Substitutions in a nanobody directed against a Bacteroidota four-helix bundle protein

The target was a four-helix bundle protein from Bacteroidota, with the sequence: MEKNNIFNEKIFNFEDRLVRFAGECILFTRSLNKSYENEYYKNQIIRSSGSSSFNFGEAQGTITDKDFIIKVSMVVKELKESRNSLKILNYIKEGDENQRILMLNETEELIAIASKMIINKQ

The starting binder was a 118-residue nanobody (VHH): EVKLVESGGGLVQPGGSLRLSCAASGFTFANYVMGWYRQTPGKQRDLVADIGLVGGTRYGDSVKGRFTISRDNTKNTVYLQMNSLKPEDTAVYYCAAGRDGSGLFDYWGQGTQVTVSS

Predicted structure:
């Protein structure tokens, strides 16, 4: 049976999802109280989440599967850094709890997607 | 079964306001980017607005400053507040839900007509 969706056309755009993720991380960090540790992890999350999108943009320009895997491995690395920064903020109960949980869940999905891209190229 | 049900469309005078609602079911609403698109006959659907998981918004140039998208994850509902309506806002407005933000979504509603005329 056909779905109720008139325009059931899907284009996966992982780069745009990473860009939105980085922007949503920035919005989340605006809920942090001002402190040395919160400013530190805010800067870390902004850097790592942004870098995940930059490395994937570079991966789209690679010629070989080997180079693609190298660039997407860097995406996974940056996402894991973002995840740990979010986990640390979760442990100390900083920032908006609902937003933090949503970003942690999204980070896990992004890591899974990027990791699968690597496996599929091997 | 995924359902997106739009409401709040209708006829309004120029300069007036409408508030569209889209009630969603059949998926984990909080995990989706939600959006509004509009279409006039013979033309492609245009982005009106979308809203991310943490509330980051994007607006089409022609509606920026006049329309406001919002979401209520406790009610599984996305809203579009349309102020200062103009005749060129006349269109069918569609609710959409997706996992990426590039203007194509996994699910679409059936649409609600908005007509702005004197």
């Amino acid at each position: 049976m056909e779905k109720n969706n008139i325009f059931n056309e899907k284009i996966f755009n992982f780069e745009d999802r990473l860009v939105r993720f980085a922007g949503e991380c920035i919005l989340f960090t605006r809920s942090l109280n001002k402190s040395y540790e919160n400013e530190y992890y805010k800067n870390q999350i902004i850097r790592s989440s942004g870098s995940s999108s930059f490395n994937f943009g570079e991966a789209q320009g690679t010629i070989t599967d080997k180079d693609f895997i190298i660039k997407v491995s860097m995406v996974v690395k940056e996402l894991k850094e973002s995840r740990n920064s979010l986990k640390i903020l979760n442990y100390i109960k900083e920032g908006d709890e609902n937003q933090r949980i949503l970003m942690l869940n999204e980070t896990e999905e992004l890591i899974a997607i990027a990791s699968k891209m690597i496996i599929n190229k091997q | 079964e995924v359902k997106l049900v739009e409401s709040g469309g209708g006829l309004v005078q120029p300069g007036g306001s409408l508030r569209l609602s889209c009630a969603a079911s059949g998926f984990t609403f909080a995990n989706y980017v939600m959006g509004w698109y509009r279409q006039t006959p013979g033309k492609q659907r245009d982005l009106v607005a979308d809203i991310g998981l943490v509330g980051g918004t994007r607006y089409g140039d022609s509606v920026k400053g006049r329309f406001t998208i919002s979401r209520d994850n406790t009610k599984n509902t996305v809203y579009l507040q349309m102020n200062s309506l103009k005749p060129e806002d006349t269109a069918v407005y569609y609710c959409a839900a997706g996992r990426d933000g590039s203007g194509l979504f996994d699910y679409w509603g059936q649409g609600t007509q908005v007509t702005v005329s004197s």

Residues are numbered sequentially along each chain, not by an antibody scheme. Nothing was measured experimentally; all structures and binding effects are computational predictions.

The site was a largely helical surface mixing charged and nonpolar side chains. In the binder's CDR2, Asp50 formed a salt bridge with target Arg20, the backbones of Leu53, Val54 and Gly56 hydrogen-bonded to target Glu24, and Val54 rested against target Glu24, Leu27, Gln99 and Met103. Arg99 of CDR3 paired with target Glu106 and Glu109, while framework Arg45 and Trp108 contacted target Phe7. This nanobody was the first working design, the one into which substitutions were introduced.

Compared with the working design, the binder carrying G101L/L104N showed a predicted loss of affinity. Neither CDR3 residue had made steady target contact, and the variant could not be placed reliably on the target, so the contacts offered no explanation.

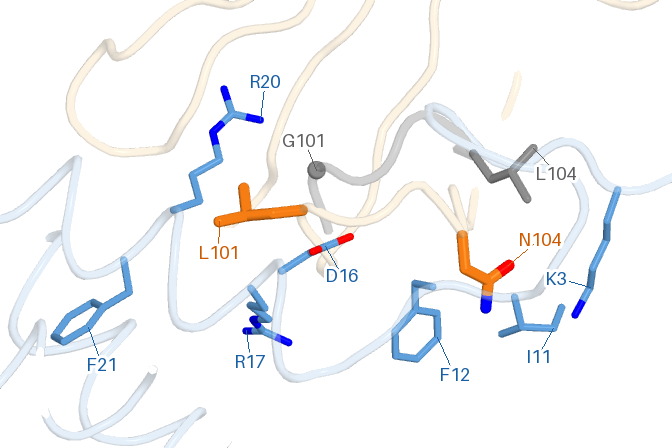
G101L/L104N near target Asp16, Arg17, Arg20 and Phe21, with old side chains in gray, new ones in orange and target residues in blue. Here and below, any dashes link polar atoms that lie close in one sampled model; the text follows the consensus of the predictions, so the two can differ.

For D100N/L104N, binding was expected to be far stronger than the working design's. Binder Asp100 had only grazed target Asn13 and Arg17, whereas Asn100 lay against that arginine and hydrogen-bonded to it. Binder Asn104 brushed target Asn13, the pose shifted, and framework Trp108 lost its packing against target Phe7. A neutral amide able to donate and accept hydrogen bonds may suit position 100, although neither substitution was tested alone. Both were carried forward.

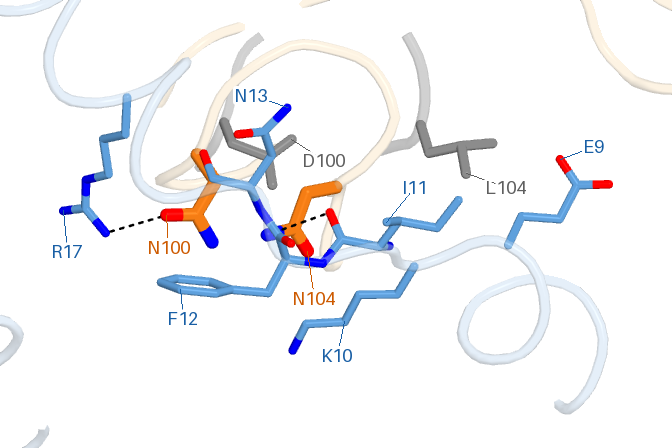
D100N/L104N beside target Phe12, Asn13 and Arg17.

The N31V/L53W variant was predicted to bind far less tightly than the new working design. In CDR1, Val31 made fuller contact with target Leu102 than Asn31 had. Binder Trp53 kept Leu53's backbone bond to target Glu24 and contact with target Leu102, and added packing against target Arg20, Glu24 and Glu106. However, the working design's salt bridge from binder Arg58 to target Asp16 disappeared, which may have outweighed the added packing.

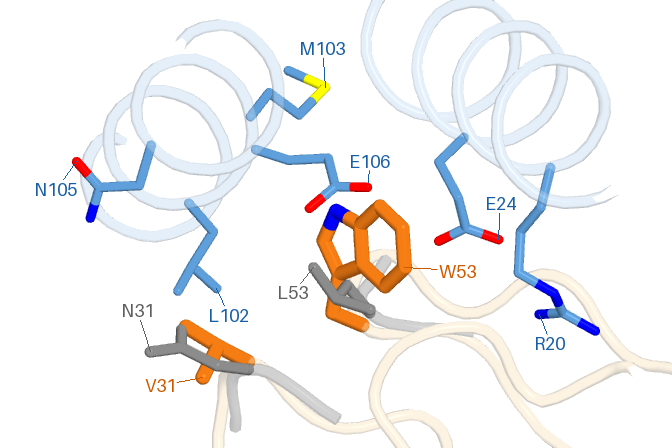
N31V/L53W among target Arg20, Glu24, Leu102 and Glu106.

Relative to the working design, L53W/F105Y gave a large computed loss of affinity. Binder Trp53 again reached target Glu106, while CDR3 position 105 made no steady contact with either ring. The pose moved and binder Val54 lost contact with target Met103, suggesting that the bulky indole was accommodated at its neighbour's expense.

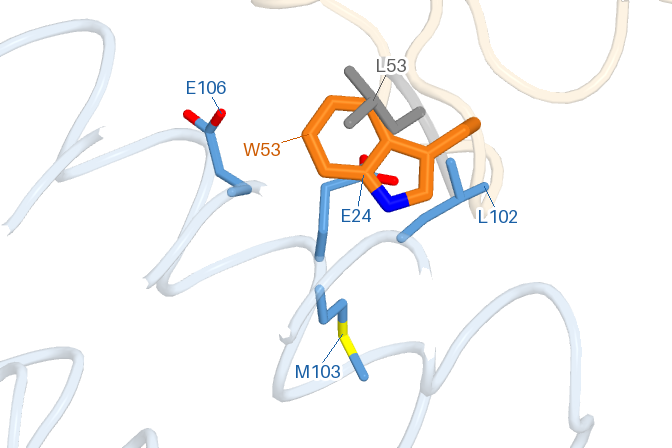
L53W with target Glu24, Leu102, Met103 and Glu106.

Binding of N100L/D106S was expected to be far weaker than that of the working design. Binder Leu100 still lay against target Arg17 but lacked the asparagine's hydrogen bond, a plausible cost of a nonpolar side chain. Binder position 106, in CDR3, had no steady contact before or after, though an indirect effect remained possible.

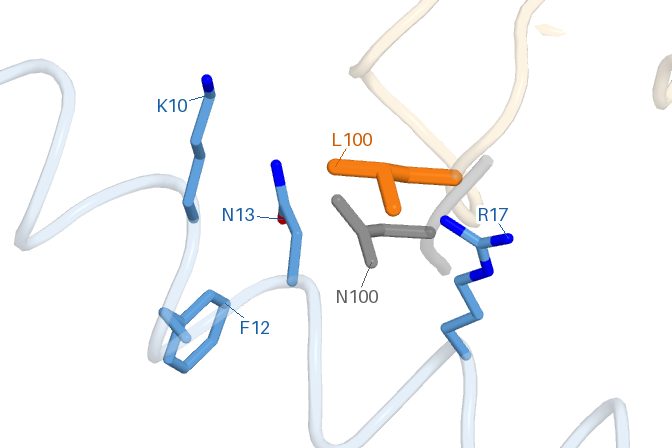
N100L near target Asn13 and Arg17.

The L53W/N100S design was modelled as binding less tightly than the working design. Binder Trp53 spread onto target Arg20, Glu24 and Glu106, and binder Asn31 settled against target Leu102. Binder Ser100 touched target Arg17 without the hydrogen bond, and binder Val54 again lost target Met103. The extra packing apparently did not compensate.

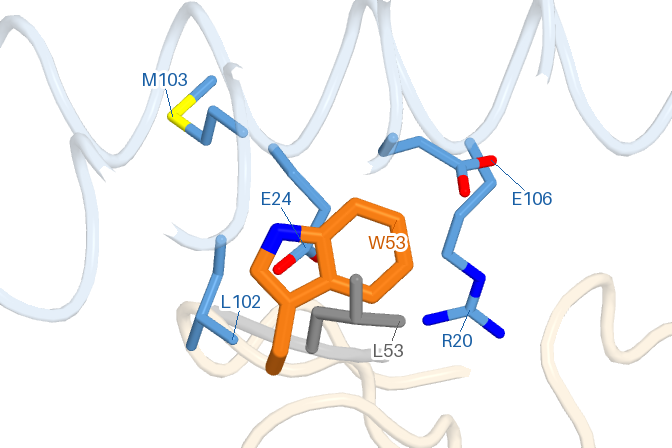
L53W beside target Arg20, Glu24, Leu102 and Glu106.

Against the working design, the binder carrying V54G/R58G showed a large predicted drop in affinity. No reliable pose was obtained. The CDR2 substitutions removed both the valine seated against target Leu27, Gln99 and Met103 and the arginine paired with target Asp16; two glycines may also have loosened the loop.

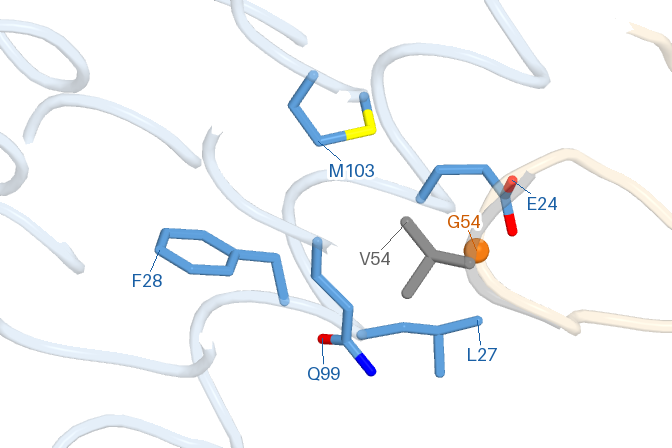
V54G laid onto the earlier design's pose, near target Leu27, Phe28, Gln99 and Met103.

For N100T/F105Y, expected binding was weaker than the working design's. The pose shifted, and binder Thr100 only skimmed target Asn13 and Arg17, while binder Tyr105 gained no steady contact. Threonine is polar, but its short, branched side chain may be unable to reproduce the amide's hydrogen bond.

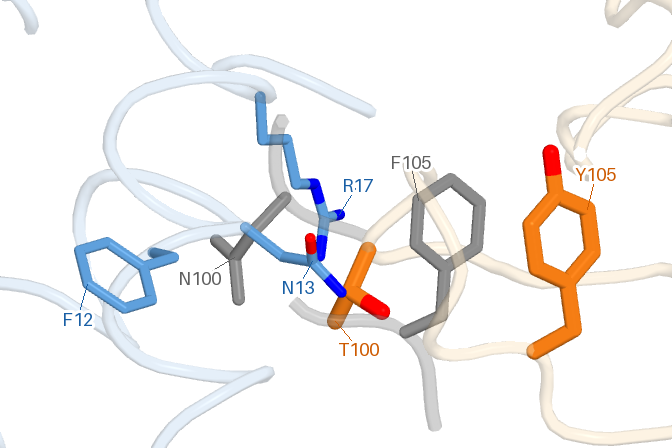
N100T/F105Y with target Phe12, Asn13 and Arg17.

The A30R/G56Y variant was predicted to bind far less tightly than the working design. Ala30 of CDR1 had been peripheral, whereas the backbone of binder Gly56 had hydrogen-bonded to target Arg20 and Glu24. A tyrosine might obstruct so close an approach, but there was no dependable pose to confirm this.

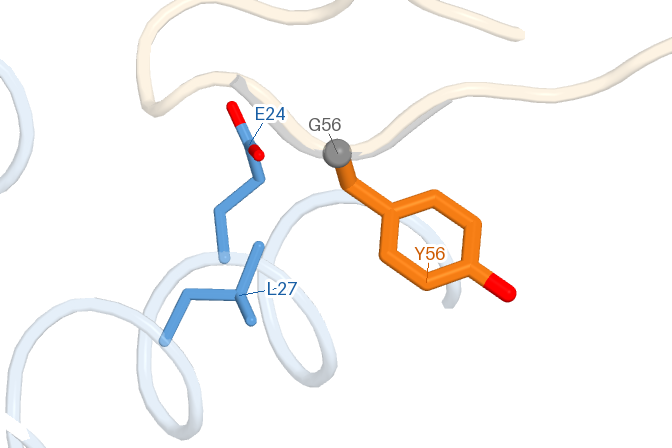
G56Y laid onto the earlier design's pose, beside target Glu24 and Leu27.

Compared with the working design, N100T/D106Q showed a computed loss of affinity. Binder Gln106, like the aspartate it replaced, made no steady contact. Binder Thr100 again retained only a glancing contact with target Arg17, consistent with asparagine being the better fit.

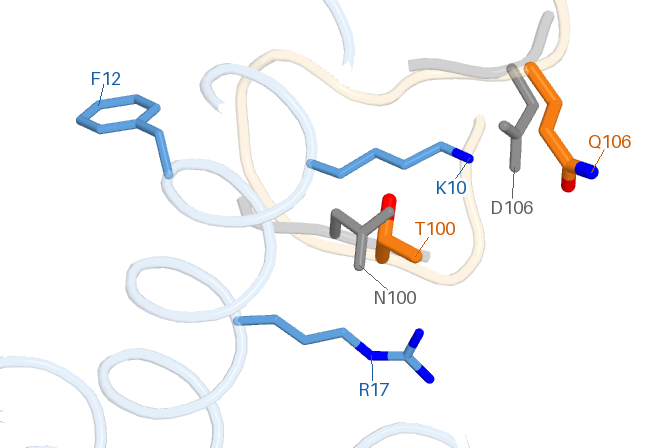
N100T/D106Q near target Lys10, Phe12 and Arg17.

For V54N/N104W, binding was expected to be far weaker than the working design's. Its pose was uncertain. Binder Asn54 put a polar amide where valine had met target Leu27 and Met103, and binder Trp104 added bulk where asparagine had merely brushed target Asn13. Either could have been responsible.

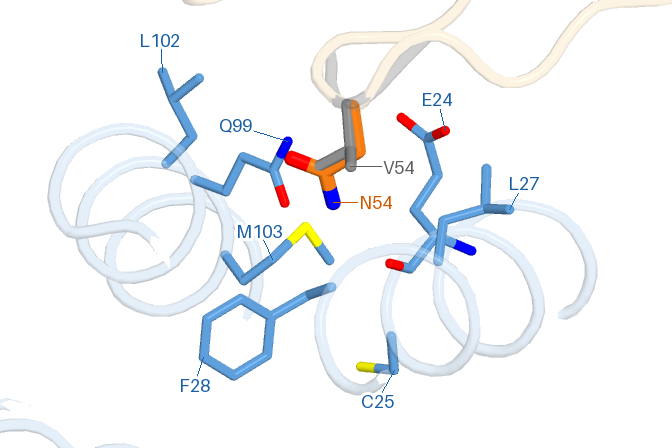
V54N laid onto the earlier design's pose, among target Glu24, Leu27, Phe28 and Met103.

The L53W/G101L variant was predicted to bind more tightly than the working design. Binder Gly101 had scarcely reached target Asp16, but Leu101 lay across target Arg20, Phe21, Glu24 and Glu106, with a backbone hydrogen bond to that arginine. Binder Trp53 contacted target Leu102 and Glu106 and kept the backbone bond to target Glu24. In the shifted pose, binder Asn31, Val54 and Arg58 gained packing against target Leu102, Phe28 and Arg20, respectively. Target Arg20 lost its contact with binder Val33 and its bond to binder Gly56, and binder Val54 left target Met103.

Both substitutions were carried forward. Each had previously appeared only in designs that fared worse, so their value probably depended on context. The leucine may have covered nonpolar surface around target Phe21 in a pose that also suited the tryptophan, but their contributions were not separated.

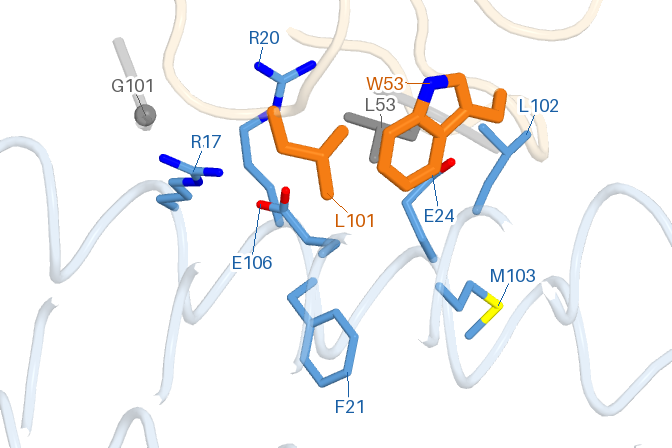
L53W/G101L with target Arg20, Phe21, Glu24, Leu102 and Glu106.

Relative to this updated working design, the binder carrying N31S/G52P showed a predicted loss of affinity. Binder Ser31 stayed against target Leu102 but lacked Asn31's hydrogen bond to target Asn98. In CDR2, Pro52 pressed on target Arg20 and Glu24, which glycine had only grazed. The pose shifted, and binder Leu101 lost its bond to target Arg20 and its packing against target Glu24, perhaps because the rigid ring competed for space.

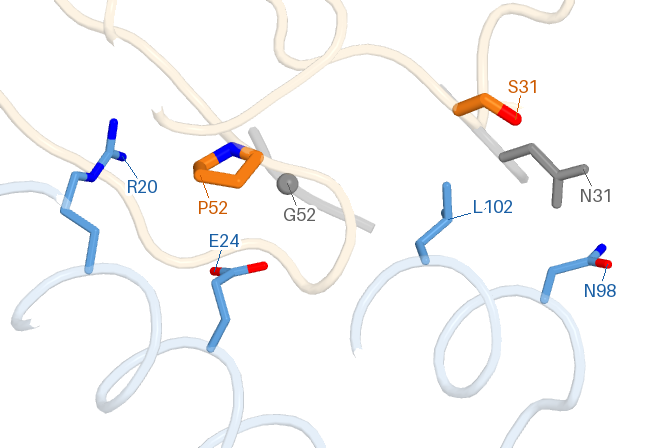
N31S/G52P near target Arg20, Glu24, Asn98 and Leu102.

Binding of V54R/G55W was expected to be far weaker than the working design's. Binder Val54 had nestled against target Glu24, Leu27, Phe28 and Gln99, with binder Gly55 at the edge of this patch. Two large side chains, one charged, probably crowded the CDR2 turn, although no trustworthy pose emerged.

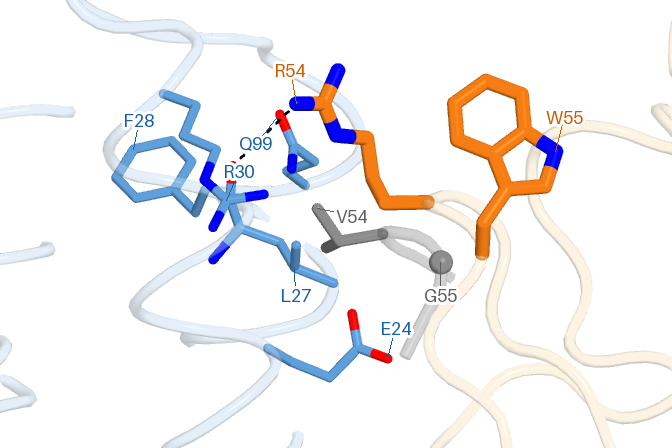
V54R/G55W beside target Glu24, Leu27, Phe28 and Gln99.

The R58H/N100L design was modelled as binding far less tightly than the working design. Binder His58 still touched target Arg20 but lost the salt bridge to target Asp16. Binder Asn100, which by now lay against target Arg17 and hydrogen-bonded to target Glu109, gave way to a leucine with only marginal contacts. Losing two polar interactions plausibly explained the decline.

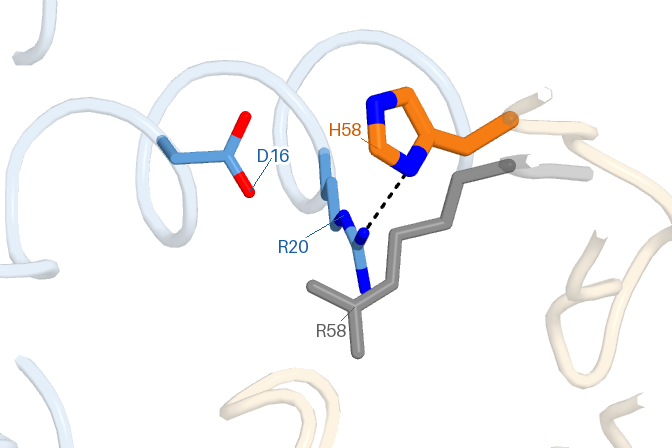
R58H with target Asp16 and Arg20.

Compared with the working design, G52N/N100S gave a large computed loss of affinity. The variant could not be positioned with confidence. Binder Asn52 may have lacked room beside target Arg20 and Glu24, and binder Ser100 may have been too short to reach target Glu109.

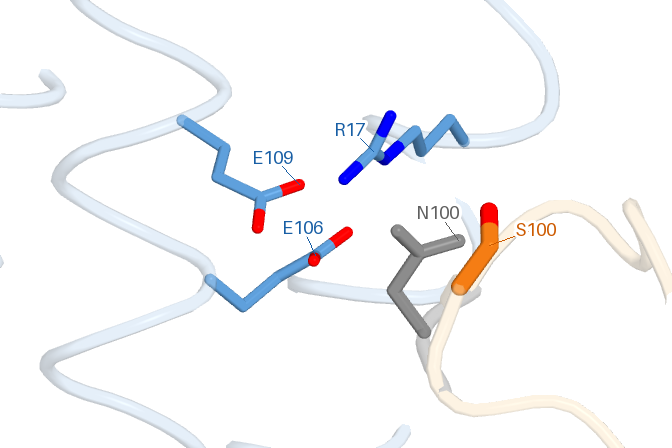
N100S laid onto the earlier design's pose, near target Arg17, Glu106 and Glu109.

For G52E/N100R, expected binding was far weaker than the working design's. The pose was again unresolved. In the earlier geometry, binder Glu52 would sit near target Glu24 and binder Arg100 near target Arg17, so like-charge repulsion and added bulk were both possible causes.

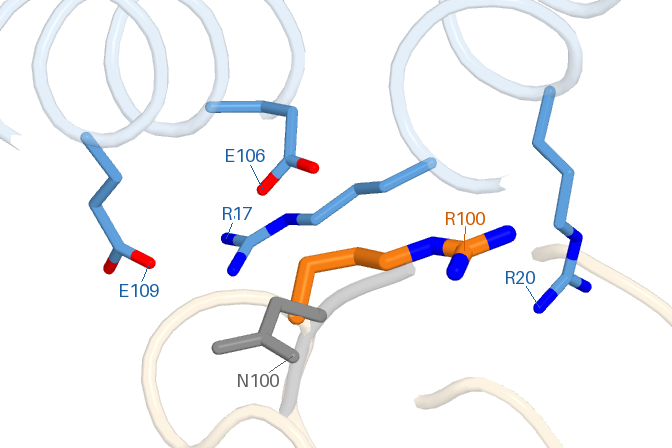
N100R laid onto the earlier design's pose, among target Arg17, Arg20, Glu106 and Glu109.

The best design overall carried L53W/D100N/G101L/L104N and was predicted to bind far better than the starting nanobody, with moderate confidence in its modelled interface. Its sequence was: EVKLVESGGGLVQPGGSLRLSCAASGFTFANYVMGWYRQTPGKQRDLVADIGWVGGTRYGDSVKGRFTISRDNTKNTVYLQMNSLKPEDTAVYYCAAGRNLSGNFDYWGQGTQVTVSS

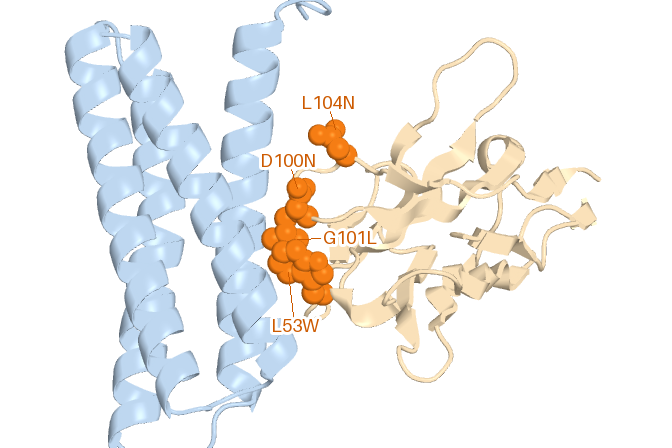
The whole final complex, with the target in pale blue, the binder in pale orange and side chains that differ from the start as orange spheres.

The predictions favored a binder that engaged the target's helices through both CDR2 and CDR3. In CDR2, this meant backbone hydrogen bonds from positions 53, 54 and 56 to target Glu24, a compact nonpolar valine at 54 against target Leu27 and Phe28, and complementary charges at Asp50 and Arg58 for target Arg20 and Asp16. In CDR3, they favored an amide at 100, beside target Arg17 and Glu109, and leucine at 101 against target Phe21, combined with tryptophan at binder position 53. Binder Asn31 added a hydrogen bond to target Asn98. With the caveat that all substitutions were made in pairs, the predictions argued against replacing binder Gly52, Gly55 or Gly56 with larger residues, giving up binder Val54, Arg58 or Asn100, or introducing Trp53 without Leu101.